The target is a thioesterase from Betaproteobacteria.

Target sequence: MTERRKLVRTDRMRMRWGEMDALGHMNNVSYLRYFEEVRIAWFGTLPIEYRIGSEGPILGTITCKYLKPAVYPVELEITSYIGNPGHSSFSMWHELYNAKDHNERFAEAEAKLVWIDIGAGRSRPMPDWMRETIQG

Starting binder sequence: EEEDEDERRFYRMMEEFRKIMRELGITDPEEVEEVMEEFLRFLLFQPASSPEEIRAFLAFFKRSH

Predicted complex (target, then binder):
């Protein structure tokens, strides 16, 4: 059964020289930072505020597969997807590849997000507009 | 299953977070709300998966406030 993933963002950036490690390629922490950046940017497009009395997603877990080393210089592209809506949770996926050769994939990640009541620090059902965002 | 696991993991983390706040004497309602808001904002960026990580966050927060 093929899991449905909805594309929500495509981001491009240039790898920075300082992201190279002593082995001559992007260190693993840098991959996660790129995924974090684009994930936070997407959250910023949602009608949510992170303060008492509001609700929104938080990162529950994230796993990353390192497929091929990225070596400076390279133009990177990240595609981000959402899916797998549960009662209070959903998944987000990121794929990182060479912007000039989409067959060259460097890393991919899966994040599990939980919808919470900010003031209570408890999970809660996703609102209808959020479910429609994931499924629509 | 997946939903239950993610929600239960979050619940257990928050129980640990509240326990450590009490241990550190963070019990004033206004301070608790401030700390809670900052912790949840931190979780936008990375998960907190251990009591040690939670303690590190709370130590940094108290130094800053």
């Amino acid at each position: 059964m093929t899991e449905r993933r909805k594309l929500v963002r495509t981001d491009r950036m240039r790898m920075r020289w300082g992201e190279m490690d002593a082995l001559g390629h992007m260190n693993n922490v840098s991959y996660l930072r790129y995924f974090e950046e684009v994930r936070i940017a997407w959250f910023g497009t949602l009608p949510i505020e992170y303060r008492i009395g509001s609700e929104g997603p938080i990162l529950g877990t994230i796993t990353c597969k390192y497929l091929k080393p990225a070596v400076y210089p390279v133009e990177l592209e990240i595609t981000s997807y959402i899916g797998n809506p549960g009662h209070s949770s959903f998944s987000m996926w990121h794929e990182l590849y060479n912007a000039k050769d989409h067959n060259e994939r460097f890393a991919e990640a899966e994040a599990k997000l939980v919808w919470i009541d900010i003031g209570a620090g408890r999970s809660r059902p996703m609102p209808d507009w959020m479910r429609e965002t994931i499924q629509g | 299953e997946e939903e239950d696991e993610d929600e239960r993991r979050f619940y257990r983390m928050m129980e640990e977070f509240r326990k450590i706040m009490r241990e550190l004497g963070i019990t004033d309602p206004e301070e608790v709300e401030e700390v809670m808001e900052e912790f949840l904002r931190f979780l936008l960026f990375q998960p907190a998966s251990s009591p040690e990580e939670i303690r590190a966050f709370l130590a940094f927060f108290k130094r800053s406030h």

All structures and binding outcomes described here are computed predictions, not measurements.

Trial 1 makes the binder edits Phe10Met, Met14Ser, Leu40Phe and Phe45Asn. Phe10, Met14 and Leu40 cover a target patch that includes Ile58, Ile116, Ile118 and Gly121, while Phe45 meets target Glu36 and Ile40. If we introduce these edits, we see looser predicted binding. No reliable pose emerges to explain why, and the starting design remains the parent sequence.

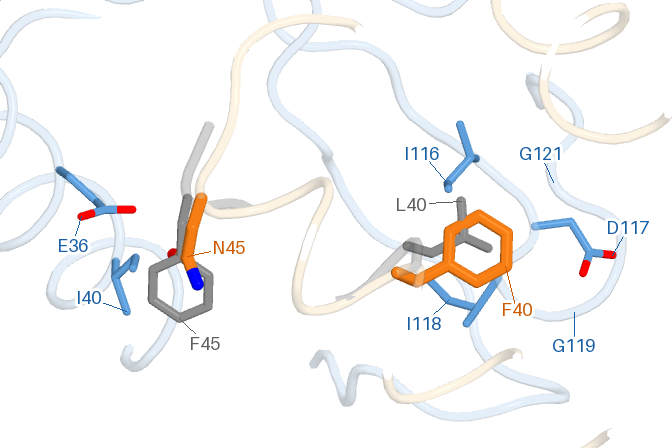
Leu40Phe and Phe45Asn near target Glu36, Ile40, Ile116 and Ile118, with old side chains gray, new ones orange and target residues blue. Each close-up shows one of several predicted models, with close polar atoms joined by dashes; the description keeps to bonds found in a majority of the models.

Trial 2 combines Arg9Asn in the binder's first helix with Met36Leu, Leu44Ala and Phe45Arg in its second. Arg9 touches target Thr61, Met36 grazes the surface, Leu44 rests against target Phe43 and Tyr50, and Phe45 adjoins target Glu36. So edited, the binder is predicted to bind more readily and becomes the parent sequence. Arg45 keeps the old packing and adds a salt bridge to target Glu36 and a backbone hydrogen bond to target Arg39. A cation plausibly suits this acidic spot better than a ring, though the shrinking of position 44, which still touches target Tyr50, may also contribute.

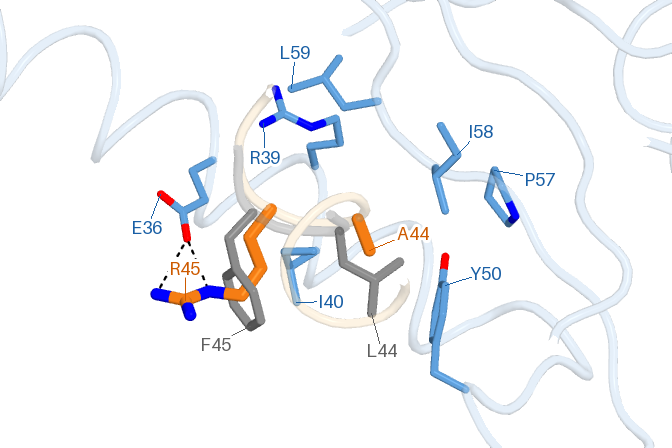
Leu44Ala and Phe45Arg with target Glu36, Arg39, Ile40 and Tyr50.

Trial 3 makes Asp6Ala and Glu33Asp. Asp6 only brushes target Ser89, Lys112 and Val114, and Glu33 lies against target Ile52. Following these edits, the binder is predicted to bind far more strongly, and both are carried forward. Ala6 settles on target Gly60, whose backbone now hydrogen-bonds to binder Asn9, while Asp33 retains its predecessor's contact. Removing a carboxylate that is costly to bury may let the first helix approach the target strand, but neither edit is tested alone.

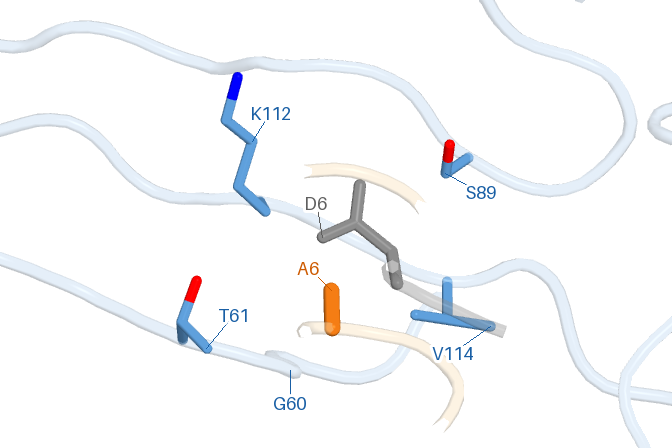
Asp6Ala with target Gly60, Thr61 and Lys112.

Trial 4 makes Asn9Tyr and Glu37Gln. Asn9 bonds to target Gly60, and Glu37 lies along target Tyr50, Arg51 and Ile52. Carrying these edits, the design is predicted to be a weaker binder than the parent sequence. Gln37 preserves the old contacts, whereas Tyr9 touches target Gly60 without the hydrogen bond. That loss may be responsible, as may the missing charge at 37.

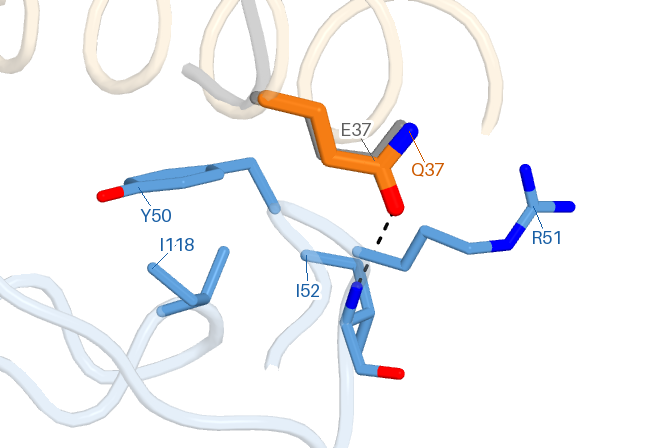
Glu37Gln with target Tyr50, Arg51 and Ile52.

Trial 5 makes Leu43Phe and Ala44Met. Leu43 contacts target Ile58 and bonds backbone to backbone with target Leu59, while Ala44 touches target Tyr50. The predicted effect on binding is a large impairment. Met44 reaches more of the target, but Phe43 nearly loses contact and binder Arg45 gives up its salt bridge. Extra bulk probably unseats this end of the helix.

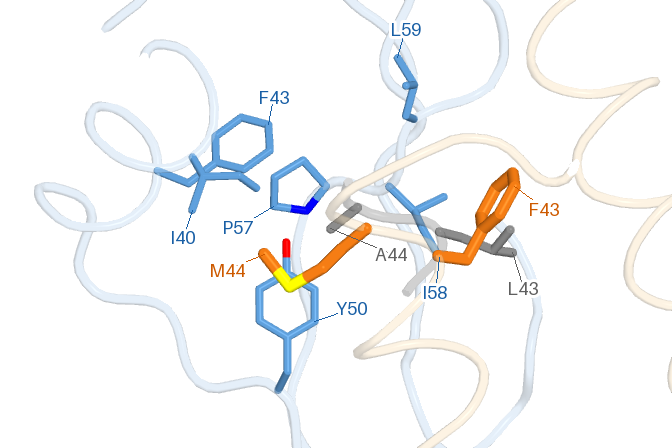
Ala44Met and Leu43Phe with target Phe43, Tyr50, Ile58 and Leu59.

Trial 6 makes Glu2Asp, Asp33Thr, Glu37Asp and Ala44Ser. Glu2 forms a salt bridge with target Lys112, and the others line the target's Tyr50–Ile52 loop. With these introduced, we see far looser computed binding. The binder finds no dependable placement, so any reason is tentative: shorter acids may miss their partners, and serine brings a hydroxyl to a hydrophobic spot.

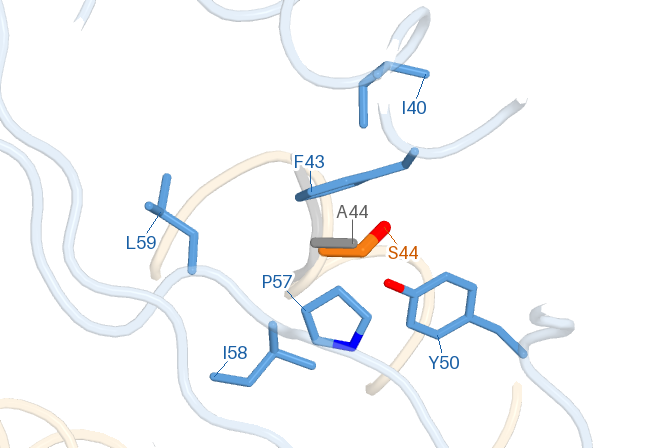
Ala44Ser with target Phe43, Tyr50 and Ile58.

Trial 7 makes Tyr11Ser, Arg18Tyr, Ala44Met and Arg45Ile. Tyr11 engages target Arg122 and Ser123, Arg18 skims target Ala120, Ala44 meets target Tyr50, and Arg45 pairs with target Glu36. Thus altered, the binder is expected to bind far less readily. Ser11 makes no lasting contact and Ile45 cannot form a salt bridge, suggesting that both helices lose an anchor.

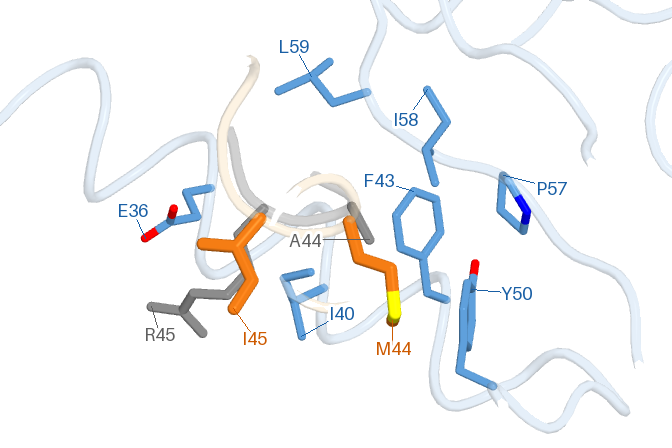
Ala44Met and Arg45Ile with target Glu36, Ile40 and Tyr50.

Trial 8 makes Met13Ser and Arg22Ala. Met13 only grazes target Leu59, and Arg22 has no regular partner. Following these edits, the binder is predicted to bind about as strongly as before, and the parent sequence stays. Neither new residue holds a contact, so both positions appear peripheral.

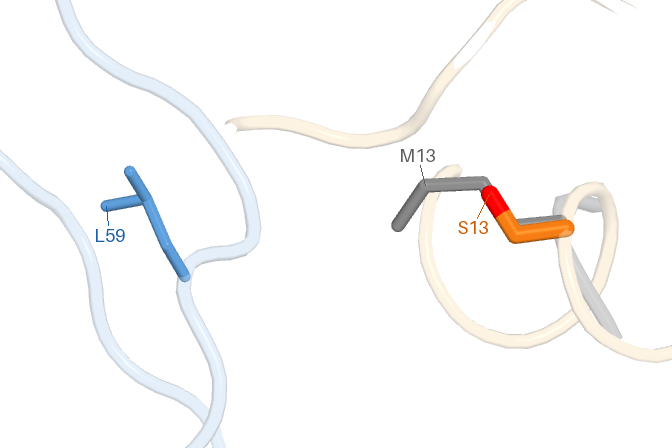
Met13Ser with target Leu59.

Trial 9 makes Glu3Asn, Arg45Tyr, Gln46Tyr and Pro47Tyr. Glu3 and Gln46 touch the target lightly, Arg45 pairs with target Glu36, and Pro47, in the loop after the second helix, rests on target Leu59. Carrying these edits, the design is expected to bind more weakly than the parent sequence. Tyr47 spreads along the target from Leu59 to Ile62, but the added packing apparently cannot repay the salt bridge lost at 45.

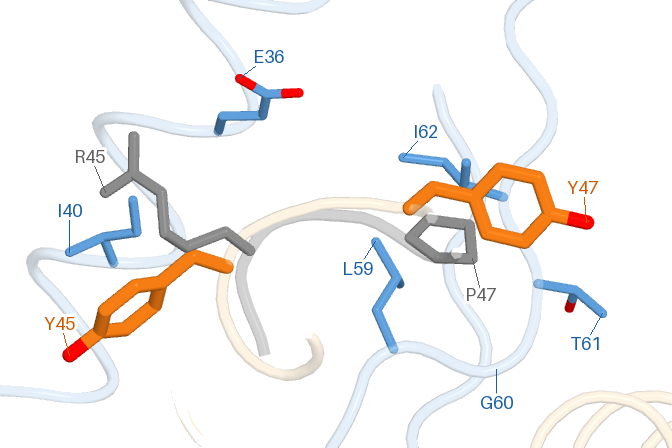
Arg45Tyr and Pro47Tyr with target Glu36, Ile40 and Leu59 through Ile62.

Trial 10 makes Phe10Trp, Asp33Thr, Leu36Val and Leu43Ser. Phe10 and Leu43 share target Ile58, while Asp33 and, faintly, Leu36 touch target Ile52. The modelled effect on binding is a large impairment. Ser43 keeps the backbone bond, but Trp10 loses target Arg122 and binder Asn9 loses its bond to target Gly60. The larger ring may shift the first helix, and serine offers less hydrophobic surface than leucine.

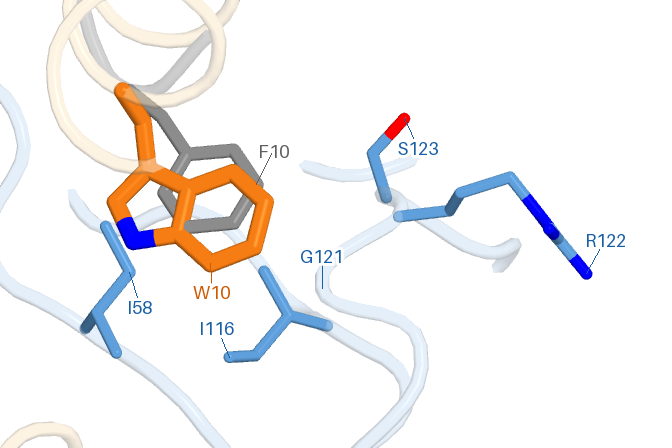
Phe10Trp with target Ile58, Ile116, Gly121 and Arg122.

Trial 11 makes Glu1His and Val35Ala, at positions without persistent target contacts. If we introduce them, we see tighter predicted binding, and this design becomes the parent sequence. Neither new residue engages the target, yet binder Leu36, Leu40 and Ala44 gain packing against target Gly119, Ile58 and Phe43, respectively. The second helix may settle differently, although the contacts do not show why.

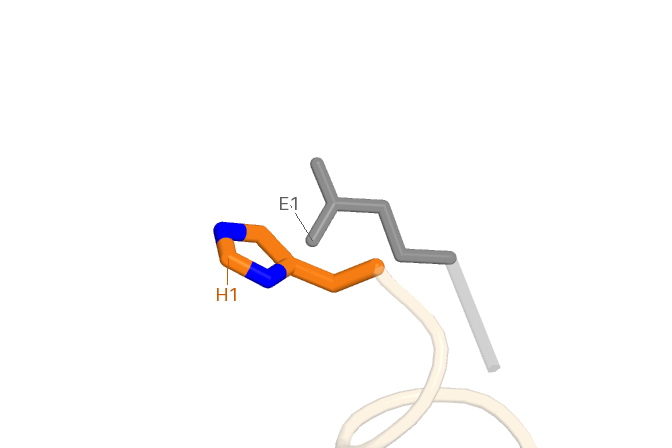
Glu1His, with no target residue near enough to draw.

Trial 12 makes Glu3Phe, Phe10Asn, Glu37Tyr and Leu40Tyr. Glu3 and Glu37 bond to the target backbone at His87 and Ile52, while Phe10 and Leu40 cover target Ile58, Ile116 and Ile118. So edited, the binder is predicted to bind far less readily. No trustworthy pose results. A polar residue at 10 and a bulkier one at 40 plausibly spoil the fit to those isoleucines.

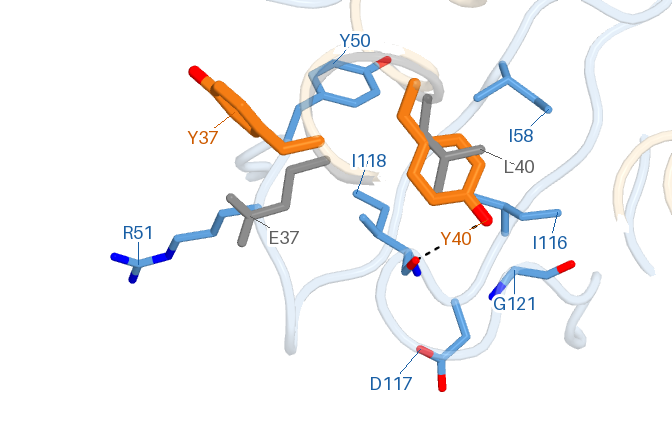
Leu40Tyr and Glu37Tyr with target Tyr50, Arg51, Ile58 and Ile118.

Trial 13 makes Glu7Gly and Arg45Tyr. Glu7 hydrogen-bonds to target Ser123, and Arg45 pairs with target Glu36. Following these edits, the binder is computed to bind far more weakly. Tyr45 retains the backbone bond to target Arg39 but not the salt bridge. Gly7 scarcely reaches the target, and binder Asn9 and Tyr11 also lose bonds, perhaps because glycine loosens the helix.

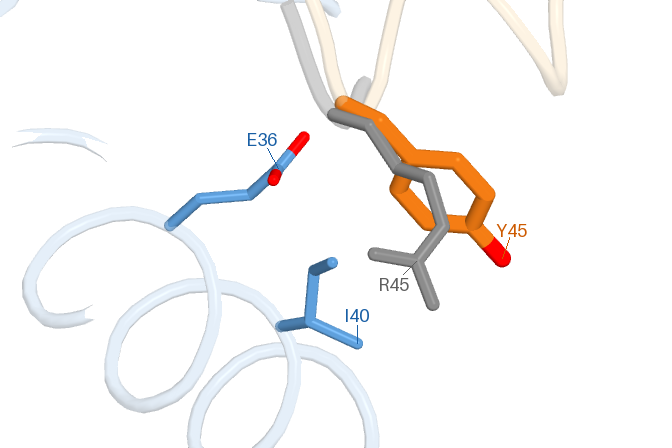
Arg45Tyr with target Glu36 and Ile40.

Trial 14 makes Tyr11Glu and Leu40Ile. Tyr11 leans on target Arg122 and bonds to target Ser123, while Leu40 contacts target Ile58 and Ile118. Carrying both edits, the design is predicted to be a far weaker binder than the parent sequence. Glu11 gains a salt bridge to target Arg122 but drops the tyrosine's hydrogen bonds, and Ile40 trades target Ile58 for Tyr50. The new charge pair seemingly cannot offset the altered fit.

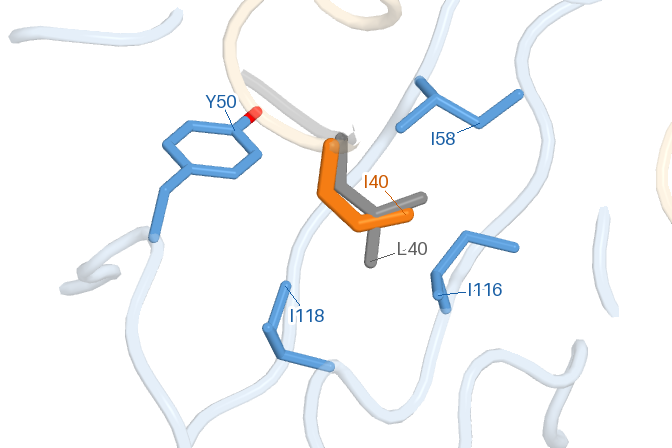
Leu40Ile with target Tyr50, Ile58, Ile116 and Ile118.

Trial 15 makes Leu43Tyr and Ala44Lys. Leu43 sits against target Ile58 and Leu59, and Ala44 against target Phe43 and Tyr50. The expected effect on binding is a large impairment. Tyr43 disengages, and Lys44 takes over the backbone bond to target Leu59, suggesting that the larger side chains displace the helix.

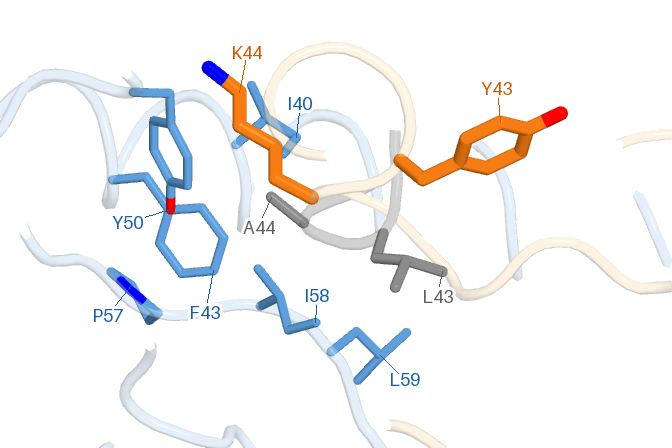
Ala44Lys and Leu43Tyr with target Ile40, Tyr50, Ile58 and Leu59.

Trial 16 makes Glu3Arg, Glu7Arg, Arg18Met and Ala44Ser. Glu3 and Glu7 bond to target His87 and Ser123, Arg18 lies at the fringe, and Ala44 meets target Phe43 and Tyr50. With these introduced, we see far looser predicted binding. The pose is too uncertain to assign a cause, though charge reversal and a polar residue at 44 are both candidates.

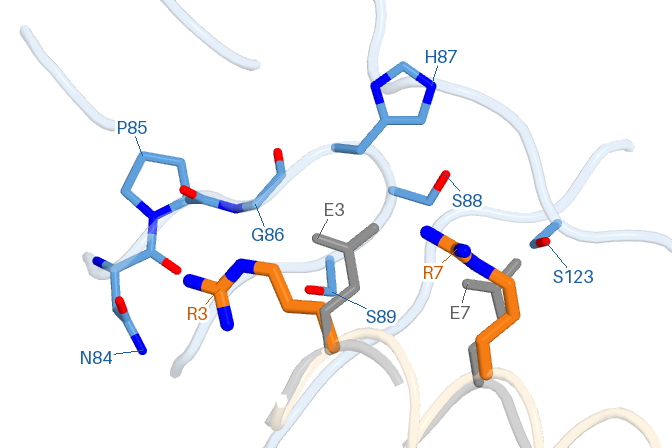
Glu3Arg and Glu7Arg laid onto the parent sequence's pose, with target His87, Ser88, Ser89 and Ser123.

The best design comes from trial 11 and carries Glu1His, Asp6Ala, Arg9Asn, Glu33Asp, Val35Ala, Met36Leu, Leu44Ala and Phe45Arg. It is predicted to bind far better than the starting design, with a confidently modelled interface.

Final binder sequence: HEEDEAERNFYRMMEEFRKIMRELGITDPEEVDEALEEFLRFLARQPASSPEEIRAFLAFFKRSH

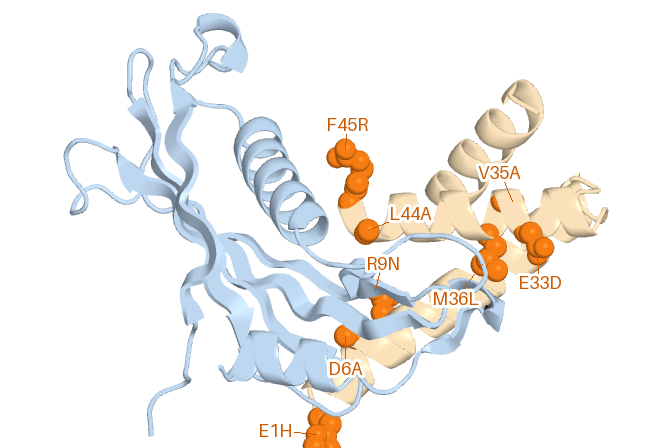
The final complex, with the target pale blue, the binder pale orange and side chains that differ from the start as orange spheres.

The predictions favor a binder that covers target Ile58, Ile116 and Ile118 with closely fitting hydrophobic side chains, here Phe10, Leu40 and Leu43, and keeps a backbone bond to target Leu59. They favor small, nonpolar alanines at binder positions 6 and 44, and arginine at 45 opposite target Glu36. Around this core, binder Asn9 bonds to target Gly60, binder Glu7 and Tyr11 to target Ser123, and binder Glu37 and Arg41 to the target's Tyr50–Ile52 loop. Binder positions 13 and 22 look tolerant.

Because edits always come in groups, each preference is an inference. Within that limit, the predictions argue against aromatics at 40 or 43, long or polar side chains at 44, replacing Phe10 or Tyr11, and trading the Arg45 salt bridge for more packing.